# Mutations in a minibinder against an archaeal PKD/Chitinase domain-containing protein

The target was a PKD/Chitinase domain-containing protein from a Nitrososphaerota archaeon.

Target sequence: MVSRPTPTPTPTAPIANAGPNQVVSRGSLVSLDGSRSFDPDGDRIISYSWVQTSGTPVTLTGANTATPTFTAPTGATSLVFSLTVTDSTGAVSSPSTVTIIVS

Starting binder: SELRDLLEQMAAIGRELFDELAANENADPAYLRRRADQFADLLDVMQRFLDKRDPDSPKVKMFKDLLETYRADHAVLVELIRNQ

Modelled complex:
Amino acid sequence: MVSRPTPTPTPTAPIANAGPNQVVSRGSLVSLDGSRSFDPDGDRIISYSWVQTSGTPVTLTGANTATPTFTAPTGATSLVFSLTVTDSTGAVSSPSTVTIIVS
Amino acid sequence: SELRDLLEQMAAIGRELFDELAANENADPAYLRRRADQFADLLDVMQRFLDKRDPDSPKVKMFKDLLETYRADHAVLVELIRNQ
């Protein structure tokens, strides 16, 4: 008979939180907010990785920080960004996405 | 965990719906609305699960913050579907 193992806490990847979707003005300075990303086990988030996955390319300032910024395009469009975060154990989150609607 | 499974389901539905709307090519509007309703149902399940736990738990507070982000996402999703 195999002894019943005590459930070992499953190593838990951090949870990325790319912040809520936004509606912003053309040409405005936009800030994304990944600071609500967290690790359910309490491990520290040590890195942020933002990439744009859709829409007219913009330049992210601080794409490796919790709060990157960019200037919204001058035409109406929508932009999609993806955030992954890495905790102090080296675990990487699933992506979290956010849509920015430029109107 | 049960919470992580709920989050993965919500994330999958959300990505599907926003991708379809961003592509400006829509499936049946009734299908989009049904998937948005599934997203809302999962929000309700997650809310009820969290309501049964210690409200002062730091972990519970963190999941409630994430739930609020998804609630905001659902509101945007509903508006985008309506404006098609």

All structures were predicted, and each mutation's effect was judged by comparing computed interfaces, without experimental measurement.

## 1. D73E

Lengthening the acidic side chain at position 73, in the binder's third helix, was predicted to weaken binding. Neither design could be placed reliably on the target, so no contact explained the difference, and the starting design remained the incumbent.

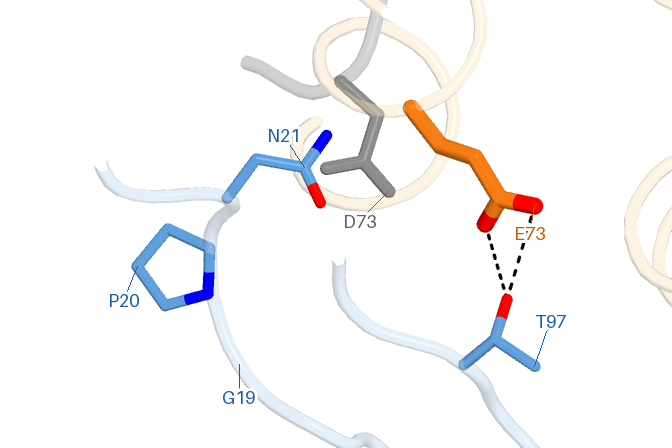
D73E near target Gly19, Pro20, Asn21 and Thr97, with the old side chain gray, the new one orange and target residues blue. Each close-up shows one of several predicted models, with close polar atoms joined by dashes; the text follows the consensus of the predictions, so the two can differ.

## 2. R15Q + F63Y + V76E

This variant underperformed in silico. It removed a charge from helix 1 and made two helix 3 residues more polar, but its placement remained too uncertain to interpret.

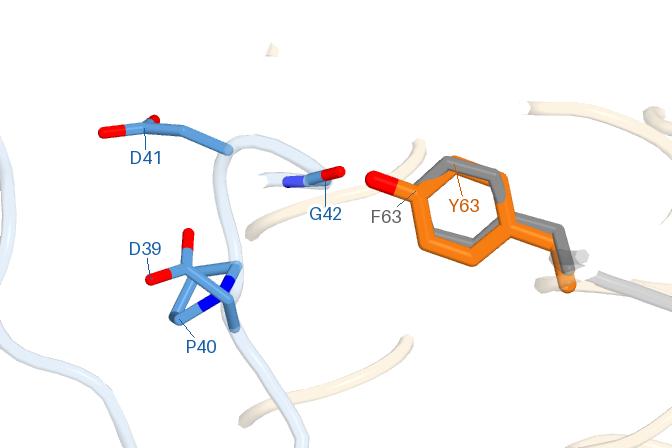
F63Y near target Asp39, Pro40, Asp41 and Gly42, with the old binder overlaid on the new pose.

## 3. L66N

L66N was predicted to strengthen binding greatly and became the incumbent. The binder now had a well-defined pose, in which Asn66 of helix 3 hydrogen-bonded to target Asn17 and the backbone of Arg36 while resting against Phe38. An amide can donate and accept hydrogen bonds, which leucine's side chain cannot, and this probably helped anchor the helix.

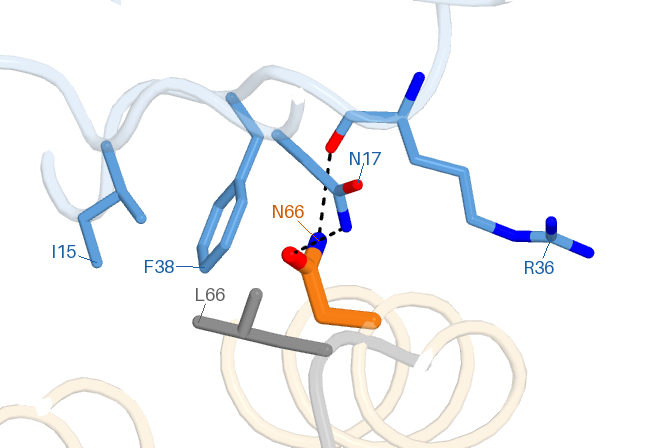
L66N among target Ile15, Asn17, Arg36 and Phe38.

## 4. T69V

T69V left predicted binding essentially unchanged and was not retained. In helix 3, valine lost threonine's hydrogen bond to target Asn17, kept its packing against Asn17, Gly19 and Pro20, and reached Arg36. Binder Leu7 gained contact with target Ile15, while binder Asp65 lost its salt bridge to Arg36 and binder Asp73 its contact with Pro20. The gains and losses apparently balanced.

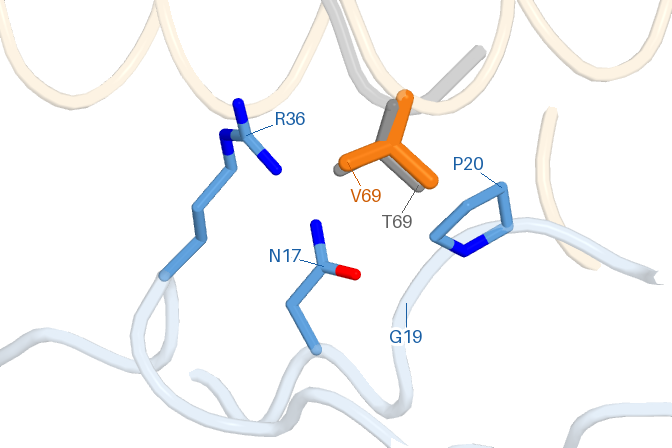
T69V beside target Asn17, Gly19, Pro20 and Arg36.

## 5. K59L + D65G

This helix 3 pair was far inferior by the score, and the pose became uncertain. Binder Lys59 had rested on target Pro40, while Asp65 had formed a salt bridge and a backbone hydrogen bond with target Arg36. Glycine removes the charge and can destabilize a helix, although its effect could not be separated from that of Leu59.

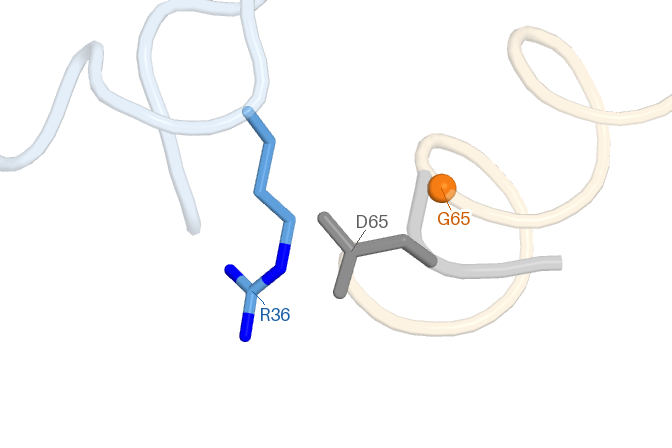
D65G beside target Arg36.

## 6. L7I + K59R + T69N

Predicted binding weakened sharply with these mutations, leaving no dependable pose. Binder Leu7 had only grazed target Ile15, and Lys59 had lain against Pro40. Asparagine at 69 may have fitted target Asn17, Gly19 and Pro20 less well than the branched threonine or valine, but it was not tested alone.

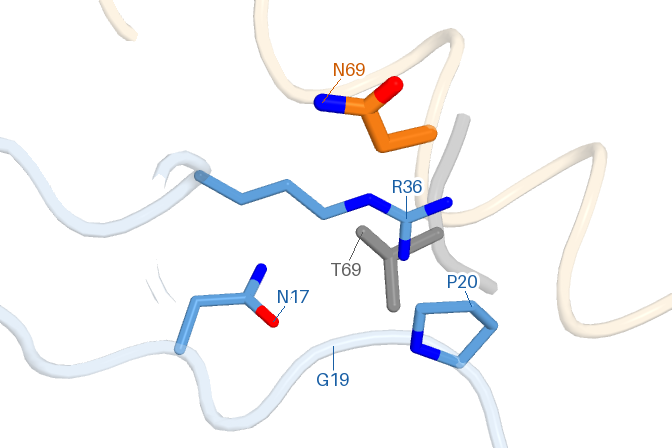
T69N beside target Asn17, Gly19, Pro20 and Arg36.

## 7. F18L + M62E

The variant underperformed severely in silico and lost its defined placement. Phe18, in the binder's first helix, had packed against target Asn21, and binder Met62 against Phe38. Shrinking the first contact, placing a negative charge against an aromatic ring at the second, or both could have been responsible.

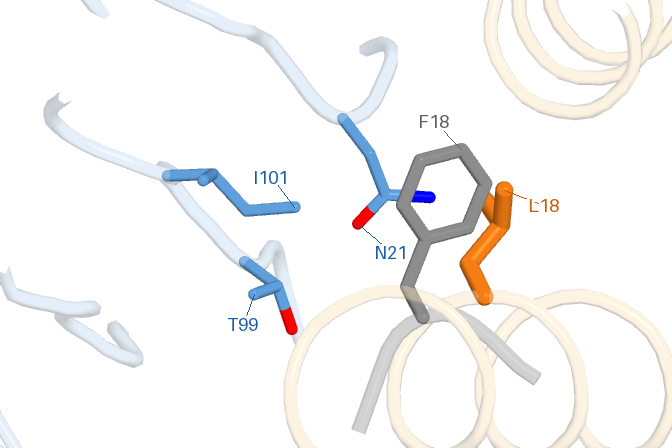
F18L near target Asn21, Thr99 and Ile101, with the variant overlaid on the earlier pose.

## 8. R15K + M62Q + T69V

This combination was superior by the score and replaced the incumbent. Binder Lys15 preserved arginine's contact with target Thr97, and Gln62 preserved methionine's with Phe38. Val69 again traded the Asn17 hydrogen bond for packing against Arg36, with the same shifts elsewhere as in variant 4. Since T69V alone had been neutral, the gain presumably involved one or both of the other mutations, though their contacts did not reveal how.

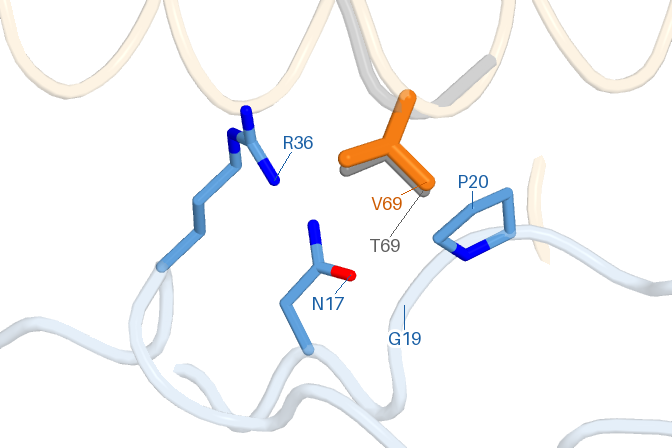
T69V against target Asn17, Gly19, Pro20 and Arg36.

## 9. Q62E + D65Y

These mutations were predicted to weaken binding drastically, and no reliable pose remained. Binder Gln62 had contacted target Phe38, and Asp65 had contacted Arg36. Glu62 had now appeared in two heavy losses, suggesting that an acid suited this site poorly, but the bulky Tyr65 could also have disrupted the fit.

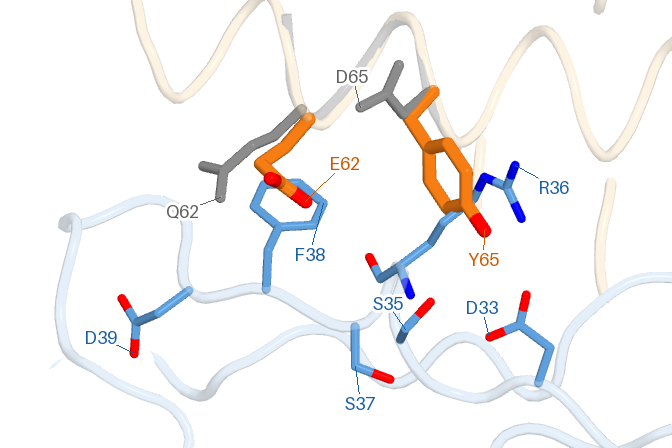
Q62E + D65Y near target Asp33 and the Ser35–Asp39 stretch, with the variant overlaid on the earlier pose.

## 10. F49K + K59R

The pair outperformed the incumbent in silico and was carried forward. Binder position 49, in helix 2, made no consistent target contact with either side chain, and Arg59 lay against target Pro40 as lysine had. Binder Asp19 lost a hydrogen bond to target Thr99. The contacts therefore did not account for the gain.

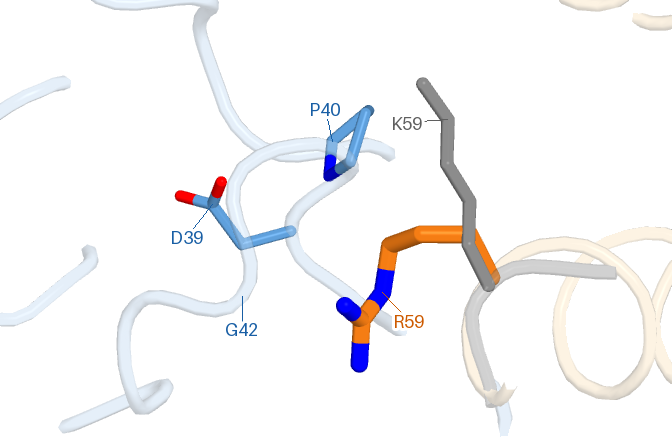
K59R near target Asp39, Pro40 and Gly42.

## 11. A22P + L80S

This variant was markedly inferior by the score. Binder Ala22 in helix 1 had packed against target Ile101, and Leu80 in helix 3 against Val23. Both hydrophobic contacts disappeared, although binder Asp19 gained one with target Val80. Proline may have distorted the helix, and serine was probably too small and polar to cover Val23.

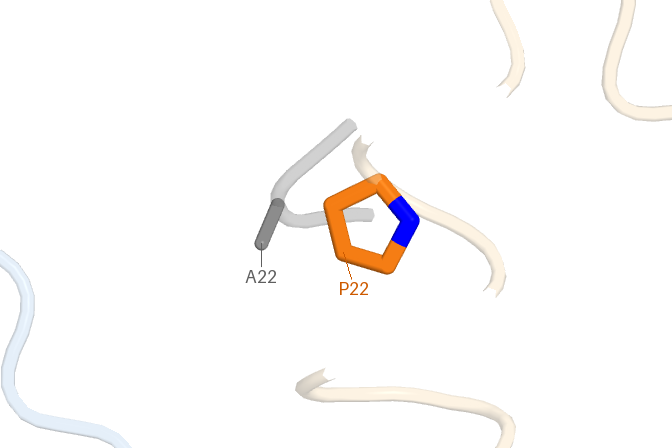
A22P, with the old binder overlaid on the new pose and no target residue near enough to draw.

## 12. N66L

Restoring leucine at binder position 66 was predicted to weaken binding. It packed against target Asn17, Arg36 and Phe38, but the hydrogen bonds to Asn17 and the Arg36 backbone were gone. This single reversal supported the inference that those bonds contributed, and Asn66 stayed.

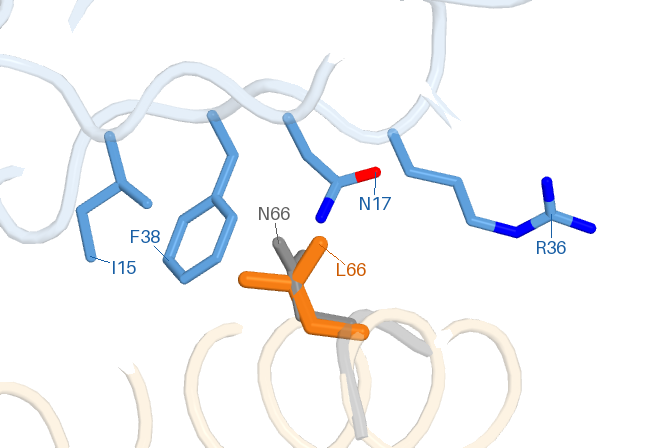
N66L among target Ile15, Asn17, Arg36 and Phe38.

## 13. D19G + Q62R + N66I

The variant roughly matched the incumbent in silico and was not adopted. Binder Ile66 packed against target Asn17 and Phe38 without asparagine's hydrogen bonds, and Gly19 gave up aspartate's marginal contacts with target Val80 and Thr99. Binder Arg62 kept the Phe38 contact and added a hydrogen bond to the target's Ser37 backbone, which may have compensated. Asn66 was thus replaceable in this combination.

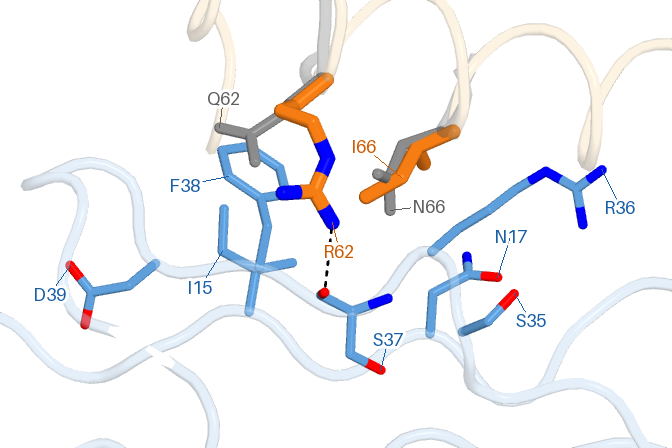
N66I + Q62R near target Ile15, Asn17 and the Ser35–Asp39 stretch.

## 14. D73E

On the current incumbent, D73E underperformed by a wide margin in silico. Binder Asp73 had hydrogen-bonded to both the side chain and backbone of target Asn21, whereas glutamate lost the backbone bond. Contact with target Ile101 also passed from binder Ala22 to Phe18. The extra methylene probably carried the carboxylate too far to make both bonds.

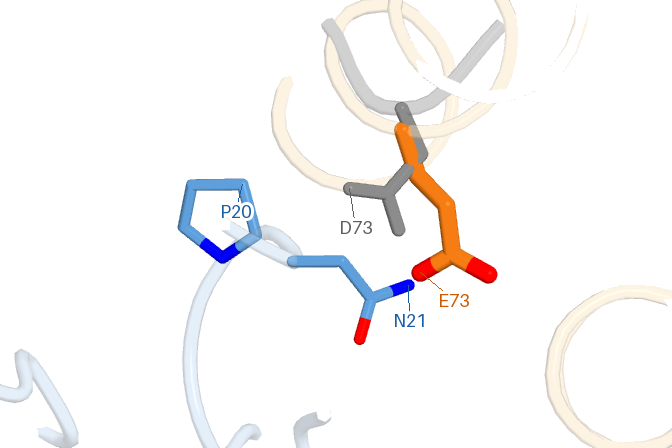
D73E beside target Pro20 and Asn21.

## 15. A22G + V76L

These mutations were predicted to strengthen binding, and both were kept. In binder helix 3, Val76 had scarcely reached target Val23, while the longer leucine packed against Asn21, Gln22 and Val23. Gly22 only brushed target Ser78 and Ile101, giving up alanine's firmer contact with the latter. The wider packing of Leu76 was a plausible cause, though it was not isolated.

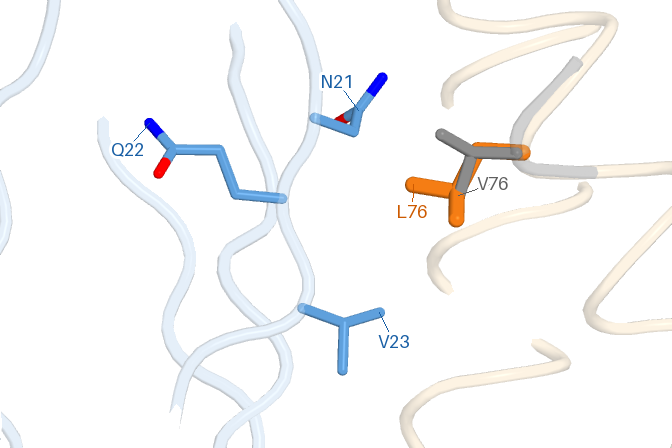
V76L against target Asn21, Gln22 and Val23.

## 16. V69A + Y70W + A72E

Predicted binding fell steeply with this helix 3 variant, whose placement was uncertain. Binder Val69 had covered target Asn17, Gly19, Pro20 and Arg36, while Tyr70 and Ala72 had lightly touched Asn17 and Pro20, respectively. Reduced packing at 69, added bulk at 70 or the charge at 72 could each have contributed.

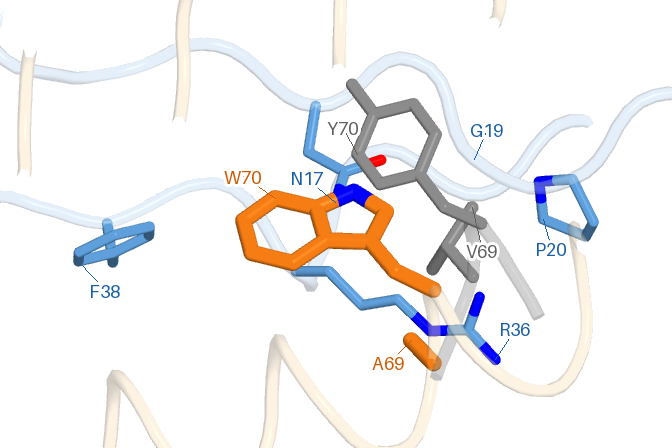
V69A + Y70W near target Asn17, Gly19, Pro20, Arg36 and Phe38.

## The best design and the target's preferences

Variant 15 was the best overall and far superior to the start by the score, with a confidently predicted interface. It carried R15K + A22G + F49K + K59R + M62Q + L66N + T69V + V76L.

Final binder: SELRDLLEQMAAIGKELFDELGANENADPAYLRRRADQFADLLDVMQRKLDKRDPDSPRVKQFKDNLEVYRADHALLVELIRNQ

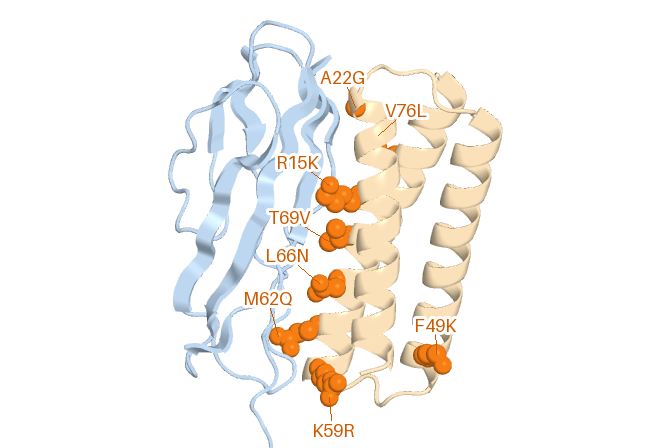
The final complex, with the target pale blue, the binder pale orange and side chains that differ from the start shown as orange spheres.

The predictions favored an interface carried mainly by binder helix 3 against the target's loops. The best-supported preferences were for short hydrogen-bonding side chains: Asn66 for target Asn17 and the Arg36 backbone, and Asp73 for Asn21. Between them, position 69 accepted a small branched residue, valine or threonine, over target Gly19 and Pro20.

Packing completed the modelled interface. Binder Leu76 and Leu80 covered target Val23, Gln62 and Phe63 met Phe38, Asp65 met Arg36, and the long side chain of Arg59 rested on Pro40. From helix 1, Arg4 hydrogen-bonded to the backbone of target Ala13 and Pro14, Leu7 contacted Ile15, Lys15 contacted Thr97, and Phe18 lay against Asn21 and Thr99.

The predictions argued most directly against glutamate at binder position 73 and leucine at 66. With less certainty, because these changes were only tested in combination, they also disfavored an acid at 62, glycine or tyrosine at 65, alanine or asparagine at 69, proline at 22, and smaller side chains at 18 and 80.